Interviewer: What is the most distinctive residue at this site?

Designer: An isoleucine on a strand of the target, ferrous iron transport protein A from a Methanophagales archaeon. It offers the starting nanobody both a greasy side chain and a backbone for hydrogen bonding. Every structure and binding outcome here comes from computation rather than experiment.

Interviewer: The target's sequence is: MGGLVIEEVRSRSIKMVEKRVGDTNTDRGPVPLTMLLPGERAKIVALGAGSGRQRHFRTMGLKEGKIVVIIATQPARGPLVIDVEGTLIAIGRGMARQILIQKI

The starting nanobody, numbered sequentially rather than by an antibody scheme, is: QVQLQESGGGLVQAGGSLRLSCAVSGSVSSIDLMGWYRQAPGKQREFVASISSGGTTNYRDSVKGRFTISRDNAKNTVYLQMNSLKPEDTAVYYCNAIELSGGGNVIRGNYWGQGTQVTVSS

Here is the predicted structure of the unmutated complex.
């Protein structure tokens, strides 16, 4: 009696875990750049609202499709230093919140 | 002016270790952030590790637990200890130093060394 119940439970658990692994990459919706942890890589997907703000970010070297990494943060909401495909940028957190990324 | 000189690169077998050094000269009292970057042939330069003037460190995920960045303030030198090296770590390694504005919102100075080759054979 006990052996049959244990075997059935283990078999079901293994199958469920295998079925879920294939869908994880699309569950990471875009988030503000300020949510990225140091050392993690992400793709820039949006540069705030309005053409003026987007042009400003692009002049700094930020562009949709580019890979970004946080290389330094300061405690207590200090500015970020980021690497955007070889271009180093210092950016305040208020502006960084307007940049949407998708973690990769 | 700030000048950076890397050393300690070389050829090493997979699983081996190397220690890179970056000697900093010139007006070093204003350096806020130092770090190591690497560039493999045909690839863009990528972040490896950083250390702030306050001692806070950050690492690229693929090197965490294998690489350690440190600094010796008496010698004005920053180090990268690289353990458990893999062929994919093969690259030219560059030292970087950054001066920030007082509010930290602007890079005021951005200094690079000439690079040191690290080659990891399988």
């Amino acid at each position: 009696m006990g052996g049959l119940v244990i075997e059935e439970v283990r078999s079901r658990s293994i199958k469920m875990v295998e079925k879920r692994v294939g869908d994880t990459n699309t569950d990471r919706g875009p988030v503000p750049l300020t949510m990225l942890l140091p050392g993690e890589r992400a793709k820039i997907v949006a540069l705030g609202a309005g053409s003026g703000r987007q042009r400003h970010f692009r002049t700094m070297g930020l562009k949709e499709g580019k890979i970004v990494v946080i290389i330094a943060t300061q405690p207590a909401r200090g500015p970020l230093v980021i690497d955007v495909e070889g271009t180093l940028i210092a950016i305040g957190r208020g502006m960084a919140r307007q940049i949407l990324i998708q973690k990769i | 002016q700030v000048q950076l000189q890397e050393s300690g690169g070389g050829l090493v077998q997979a699983g081996g270790s190397l220690r890179l050094s970056c000697a900093v000269s010139g007006s070093v009292s204003s350096i806020d952030l130092m770090g190591w970057y690497r560039q493999a042939p045909g690839k863009q330069r990528e972040f490896v590790a950083s250390i702030s003037s306050g001692g806070t460190t950050n690492y690229r995920d693929s090197v965490k637990g294998r690489f350690t960045i440190s600094r010796d303030n008496a010698k004005n030198t920053v180090y990268l200890q690289m353990n458990s090296l893999k062929p994919e770590d093969t690259a030219v390694y560059y030292c970087n130093a950054i001066e920030l504005s007082g509010g930290g919102n602007v890079i005021r100075g951005n200094y690079w060394g000439q690079g040191t080759q690290v080659t990891v054979s399988s």

How do they fit together?

Designer: That isoleucine is Ile71. The binder's Phe47 rests on it, and Ser50 and Asn58 hydrogen-bond to its backbone. CDR3, the third binding loop, covers target Val81 and Leu88 through Ala90. Replacements are always in the binder, and each candidate is compared with the parent, the best design so far.

Interviewer: The first candidate has phenylalanine in place of Leu33 and valine in place of Ile107. What do the originals touch, and what happens?

Designer: Leu33, in CDR1, lies against target Ala72 and Val81, and Ile107, in CDR3, against target Leu88, Ile89 and Ala90. The result is a large predicted loss, with no reliable binding arrangement. The ring may crowd its neighbours, or valine may fall short of the strand.

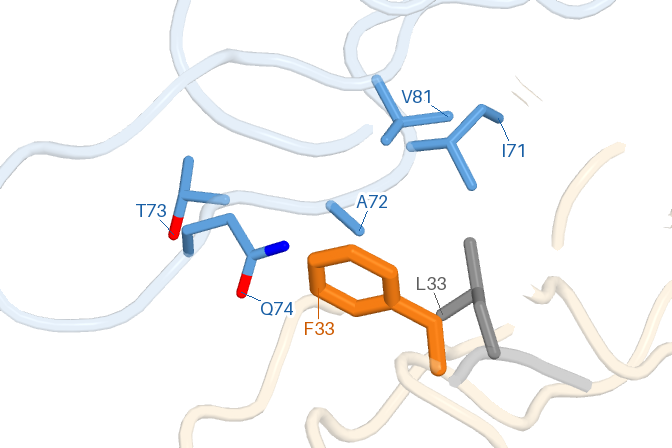
Phenylalanine in place of Leu33 near target Ile71, Ala72 and Val81, with the old side chain gray, the new orange and the target blue. Dashes in these pictures mark polar contacts in a single prediction; the description keeps to bonds found in a majority of the models.

Interviewer: What about methionine in place of Asn96?

Designer: Asn96, at the base of CDR3, only grazes target Leu88. This is a predicted gain, and it becomes the parent. Methionine just brushes target Ile71, but binder Tyr37 now packs against and hydrogen-bonds to target Asp83, and binder Asn105 settles on target Pro79. Binder Asn58 loses its hydrogen bond. A flexible, nonpolar side chain probably lets the surrounding surfaces sit better.

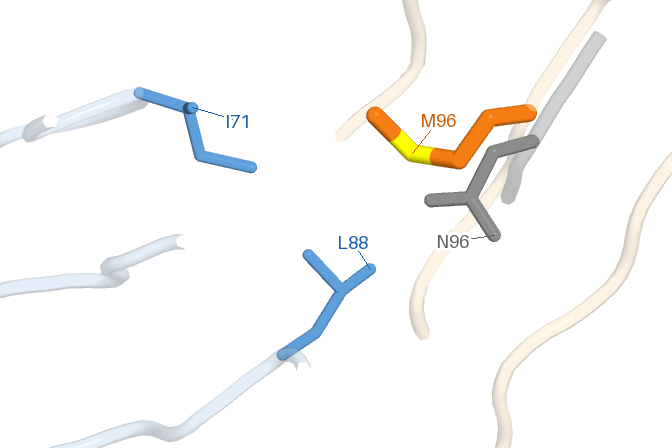
Methionine in place of Asn96, with target Ile71 and Leu88.

Interviewer: And lysine in place of Leu33?

Designer: Leucine still sits against target Ala72 and Val81. The predicted loss is large, and no dependable pose emerges. With only one replacement, this implicates position 33 itself. Burying a charge among nonpolar groups is costly, and leucine's size and greasiness likely both suit the spot.

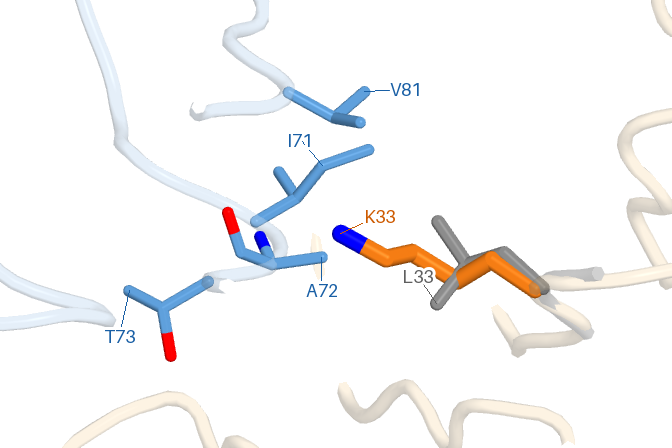
Lysine in place of Leu33, laid onto the parent's pose beside target Ile71, Ala72 and Val81.

Interviewer: How does valine in place of Asn58 fare, with isoleucine in place of Val106?

Designer: Asn58, in CDR2, rests on target Pro38, while Val106, in CDR3, skims target Ala90. Together they give a predicted gain, and both carry forward. Val58 reaches target Ile71 as well as Pro38, whereas Ile106 remains peripheral. Binder Asn105 and Ile107 ease off target Pro79 and Ala90, respectively. The added nonpolar contact is a plausible cause, though this pair cannot establish it.

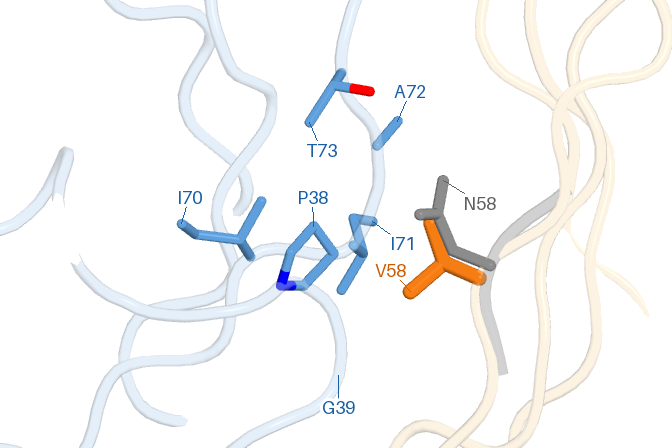
Valine in place of Asn58, with target Pro38 and Ile71.

Interviewer: Suppose we put isoleucine in place of Leu100 and lysine in place of Gly103?

Designer: Both are in CDR3, where Leu100 presses on target Val81 and Gly103 lightly meets target Pro79. That brings a predicted loss. Isoleucine hardly reaches Val81, and lysine finds no stable partner. Branching nearer the backbone may spoil the fit, or the loop may miss glycine's flexibility.

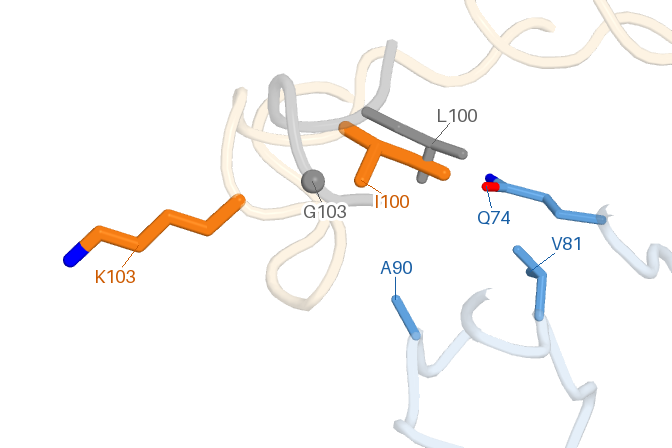
Isoleucine in place of Leu100 and lysine in place of Gly103, near target Gln74, Val81 and Ala90.

Interviewer: What of glutamate in place of Gly103 and alanine in place of Asn105?

Designer: Both originals brush target Pro79, and Asn105 also skims target Ala90 and Gly92. The prediction is essentially unchanged, so the parent stays. Glutamate grazes target Gln74 and Pro79, alanine grazes Pro79 and Ala90, and binder Ile107 regains its packing on Ala90. Glycine is evidently not indispensable at 103.

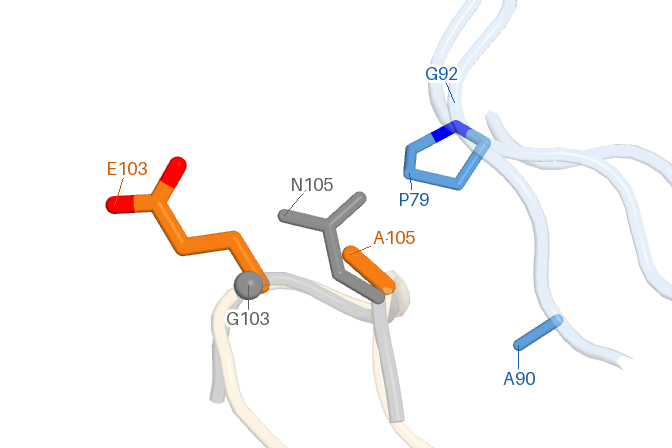
Glutamate in place of Gly103 and alanine in place of Asn105, by target Pro79, Ala90 and Gly92.

Interviewer: Now asparagine in place of Asp32 and isoleucine in place of Arg108?

Designer: Neither Asp32, in CDR1, nor Arg108, in CDR3, holds a steady contact with the target. A predicted loss follows. The new residues make no lasting contact either, while binder Leu33 slips off target Ile71 and binder Ile107 packs on target Ala90. Any effect is presumably indirect, perhaps through loop shape or charge.

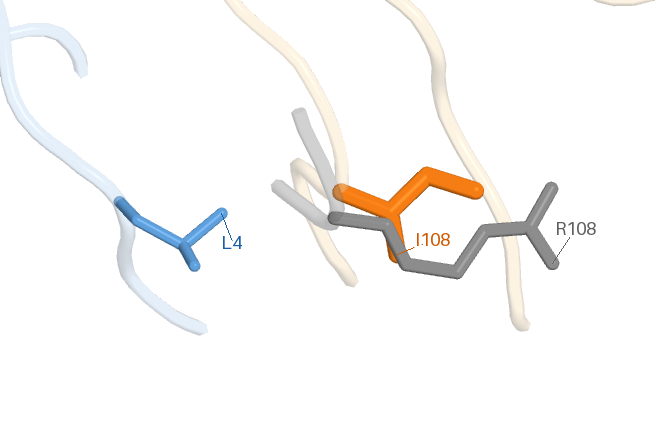
Isoleucine in place of Arg108, with target Leu4.

Interviewer: How about glutamate in place of Leu100 and arginine in place of Gly103?

Designer: Again, leucine covers target Val81 and glycine skims target Pro79. The pair registers a predicted loss. Glutamate hydrogen-bonds to target Gln74 but gives up Val81, and arginine merely grazes Pro79. An exposed hydrogen bond competes with water, so it may not repay the lost packing.

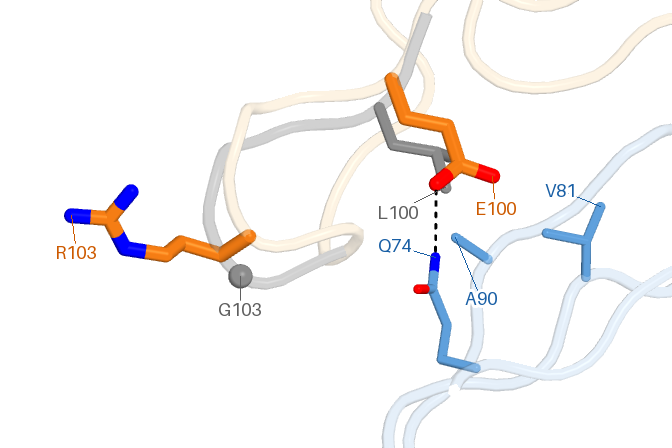
Glutamate in place of Leu100 and arginine in place of Gly103, near target Gln74 and Val81.

Interviewer: Next is tryptophan in place of Val58, with threonine in place of Gly104.

Designer: Val58 spans target Pro38 and Ile71, and the backbone of Gly104, in CDR3, hydrogen-bonds to target Gln74. Here the predicted loss is large, and the pose shifts. Tryptophan lies on target Pro38, Ala72 and Thr73, hydrogen-bonding to the last, but leaves Ile71. Threonine loses the Gln74 bond. Binder Leu33 and Phe47 pick up contacts, yet ring bulk or a stiffer loop may outweigh them.

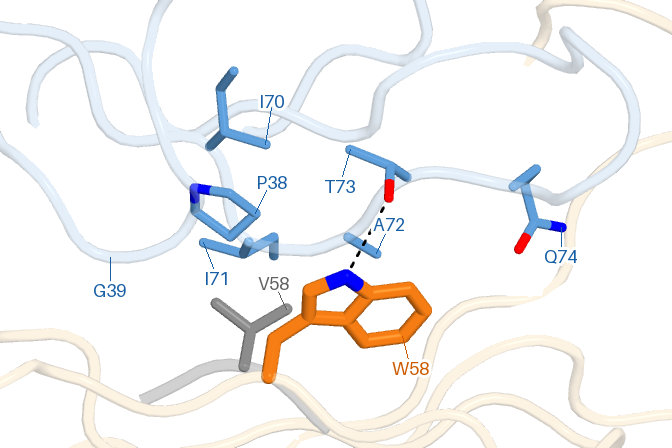
Tryptophan in place of Val58, among target Pro38, Ile71, Ala72 and Thr73.

Interviewer: And asparagine in place of Val58, with histidine in place of Ile106?

Designer: Valine bridges target Pro38 and Ile71, while isoleucine scarcely meets target Ala90. This comes out as a predicted loss. Asparagine keeps only Pro38, and histidine stays marginal. The missing Ile71 contact is a likely reason, though histidine could contribute.

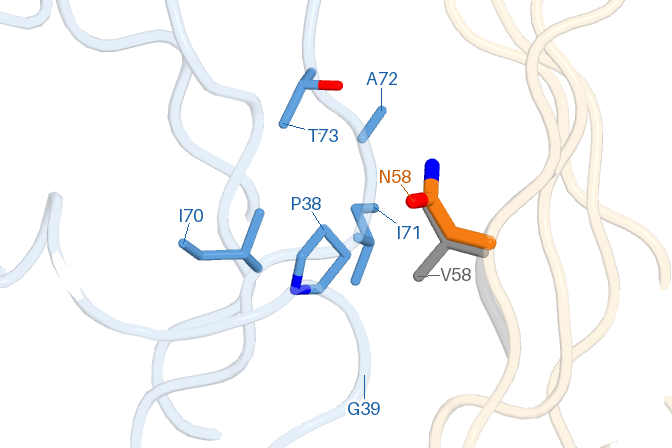
Asparagine in place of Val58, beside target Pro38 and Ile71.

Interviewer: What happens with phenylalanine in place of Ile106 and lysine in place of Asn110?

Designer: These CDR3 residues just brush target Ala90 and Leu88, respectively. There is no real predicted change, and the parent is kept. The new side chains make the same faint contacts, suggesting that both positions lie at the rim with room to spare.

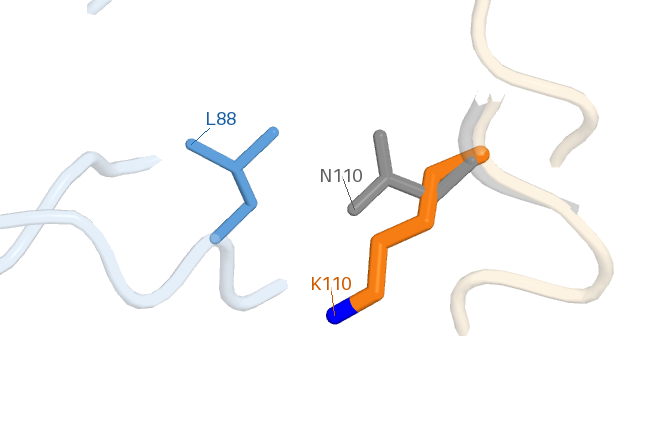
Lysine in place of Asn110, near target Leu88.

Interviewer: Consider asparagine in place of Thr56 and histidine in place of Ile98.

Designer: Thr56, in CDR2, skims target Thr73, and Ile98, in CDR3, leans on target Leu88. The candidate suffers a large predicted loss. Both contacts persist, but binder Leu100 comes off target Val81. A flat, polar ring may fit this greasy patch poorly and disturb its neighbour, although asparagine's part is not separated.

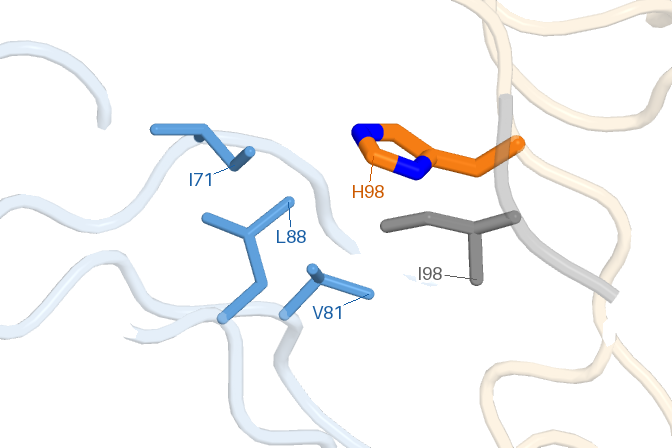
Histidine in place of Ile98, with target Ile71, Val81 and Leu88.

Interviewer: What about valine in place of Met34 and arginine in place of Thr56?

Designer: Met34, in CDR1, has no regular target contact, and Thr56 only grazes target Thr73. A predicted gain makes this the new parent. Arginine lies against target Pro75, perhaps because its long chain reaches where threonine cannot. Val34 stays away from the target but could help from within the fold, so the credit remains undivided.

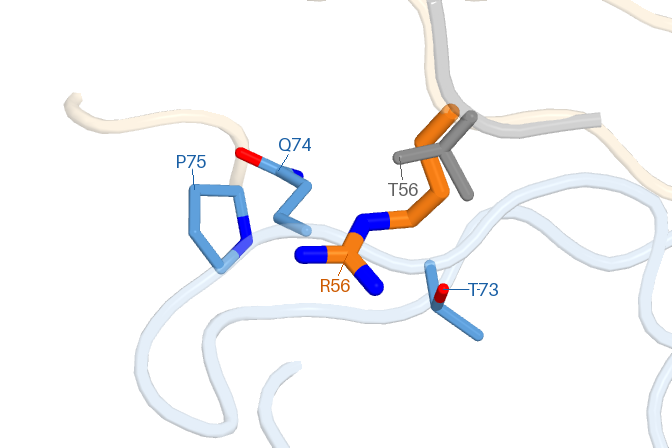
Arginine in place of Thr56, with target Thr73, Gln74 and Pro75.

Interviewer: On this parent, what does asparagine in place of Val58 do alone?

Designer: Valine still touches target Pro38 and Ile71. Replacing it causes a large predicted loss. Asparagine retains Pro38 but not Ile71. This isolates position 58 and suggests that a compact nonpolar group suits the space between them better than an amide.

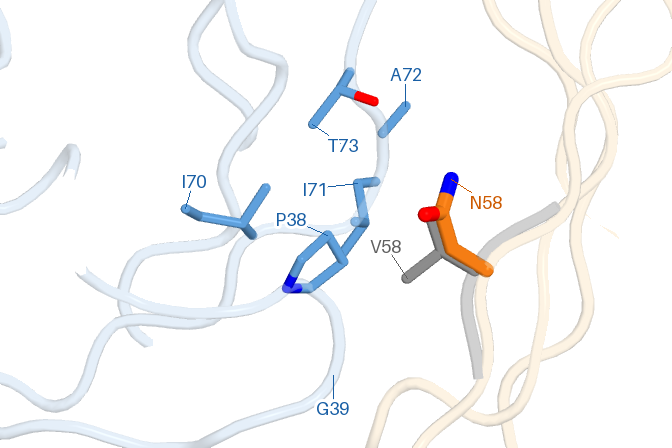
Asparagine in place of Val58, near target Pro38, Ile70 and Ile71.

Interviewer: And valine in place of Arg56, with phenylalanine in place of Val58?

Designer: Arg56 rests on target Pro75, and Val58 on target Pro38 and Ile71. The outcome is a predicted loss. Phenylalanine keeps both of its partners and adds target Ala72 and Thr73, while Val56 holds nothing steadily. Either the wider contact cannot make up for Pro75, or the ring itself fits poorly.

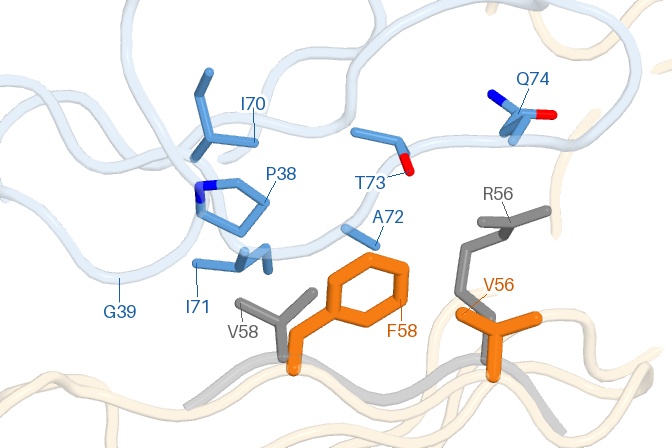
Valine in place of Arg56 and phenylalanine in place of Val58, by target Pro38, Ile71, Ala72 and Thr73.

Interviewer: How do glutamine in place of Gly104 and isoleucine in place of Asn105 turn out?

Designer: Gly104 makes its backbone hydrogen bond to target Gln74, and in this parent Asn105 lies on target Pro79. They yield a predicted loss. Isoleucine keeps Pro79, but glutamine packs against Gln74 without that bond. The bond also vanishes with threonine at 104, so it may require a backbone shape that glycine adopts easily.

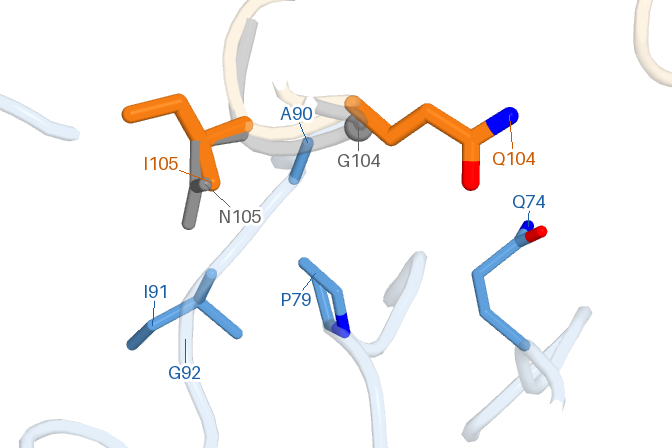
Glutamine in place of Gly104 and isoleucine in place of Asn105, near target Gln74 and Pro79.

Interviewer: What about leucine in place of Ile106?

Designer: Isoleucine is only just in touch with target Ala90. The prediction holds level, and the parent stands. Leucine is equally peripheral, so its different branching probably has little to act on.

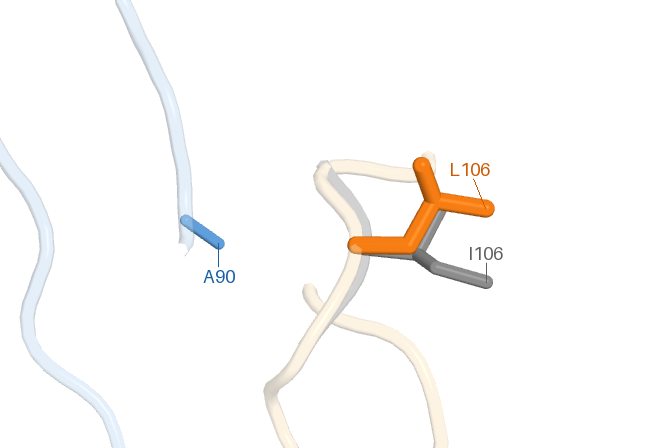
Leucine in place of Ile106, beside target Ala90.

Interviewer: And serine in place of Arg56, with asparagine in place of Val58?

Designer: The originals cover target Pro75, Pro38 and Ile71 between them. It is a predicted loss. Serine has no steady partner, and asparagine keeps only Pro38. Since asparagine alone already costs a great deal, this does not show that serine does harm.

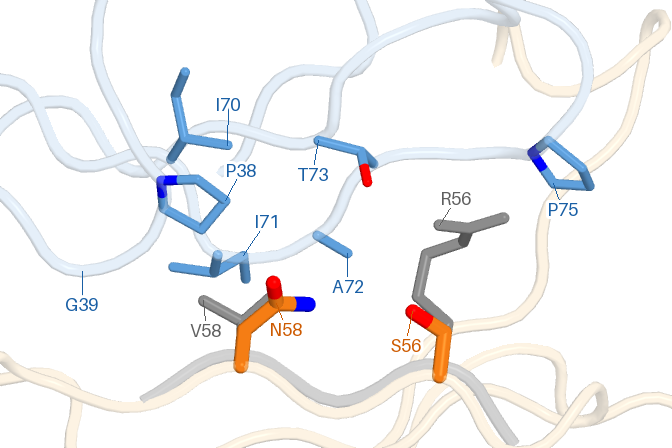
Serine in place of Arg56 and asparagine in place of Val58, with target Pro38, Ile71 and Pro75.

Interviewer: Which design is best overall?

Designer: The parent carrying Val34, Arg56, Val58, Met96 and Ile106. It shows a large predicted gain over the start, with a confidently modelled interface in which Met96 now packs on target Leu88.

Its sequence is: QVQLQESGGGLVQAGGSLRLSCAVSGSVSSIDLVGWYRQAPGKQREFVASISSGGRTVYRDSVKGRFTISRDNAKNTVYLQMNSLKPEDTAVYYCMAIELSGGGNIIRGNYWGQGTQVTVSS

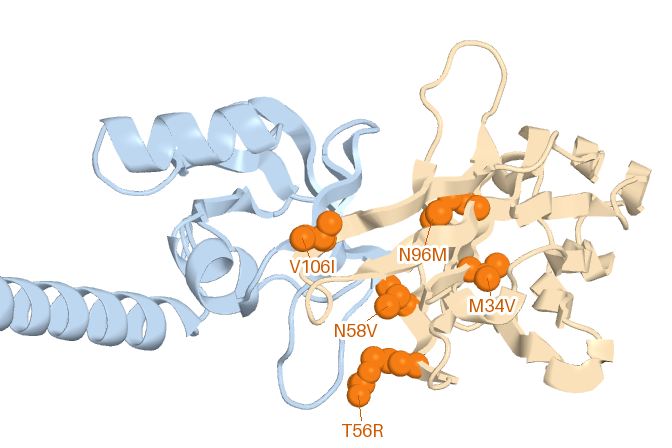
The final complex, with the target pale blue, the binder pale orange and the side chains that differ from the start as orange spheres.

Interviewer: So what does this target want from a binder?

Designer: The predictions favor well-fitted nonpolar side chains over its strands. Binder Leu33 covers target Ile71 and Ala72, and Val58 bridges target Pro38 and Ile71. Binder Met96, Ile98 and Ile107 gather around target Leu88, while Leu100 covers target Val81. Single replacements support positions 33, 58 and 96 most directly.

Around that core, the favored design hydrogen-bonds binder Tyr37 to target Asp83, binder Ser50 to the Ile71 backbone, and a glycine backbone at 104 to target Gln74. A long side chain at 56 reaches target Pro75. Binder positions 103, 105, 106 and 110 appear more tolerant. Binder Arg60 and Asp61 remain near like charges, target Arg41 and Glu40, with no alternative tested.

The predictions argue against a charge at 33 or asparagine at 58. Less certainly, since these come in pairs, they disfavor rings at 33, 58 or 98, giving up leucine at 100, and replacing glycine at 104.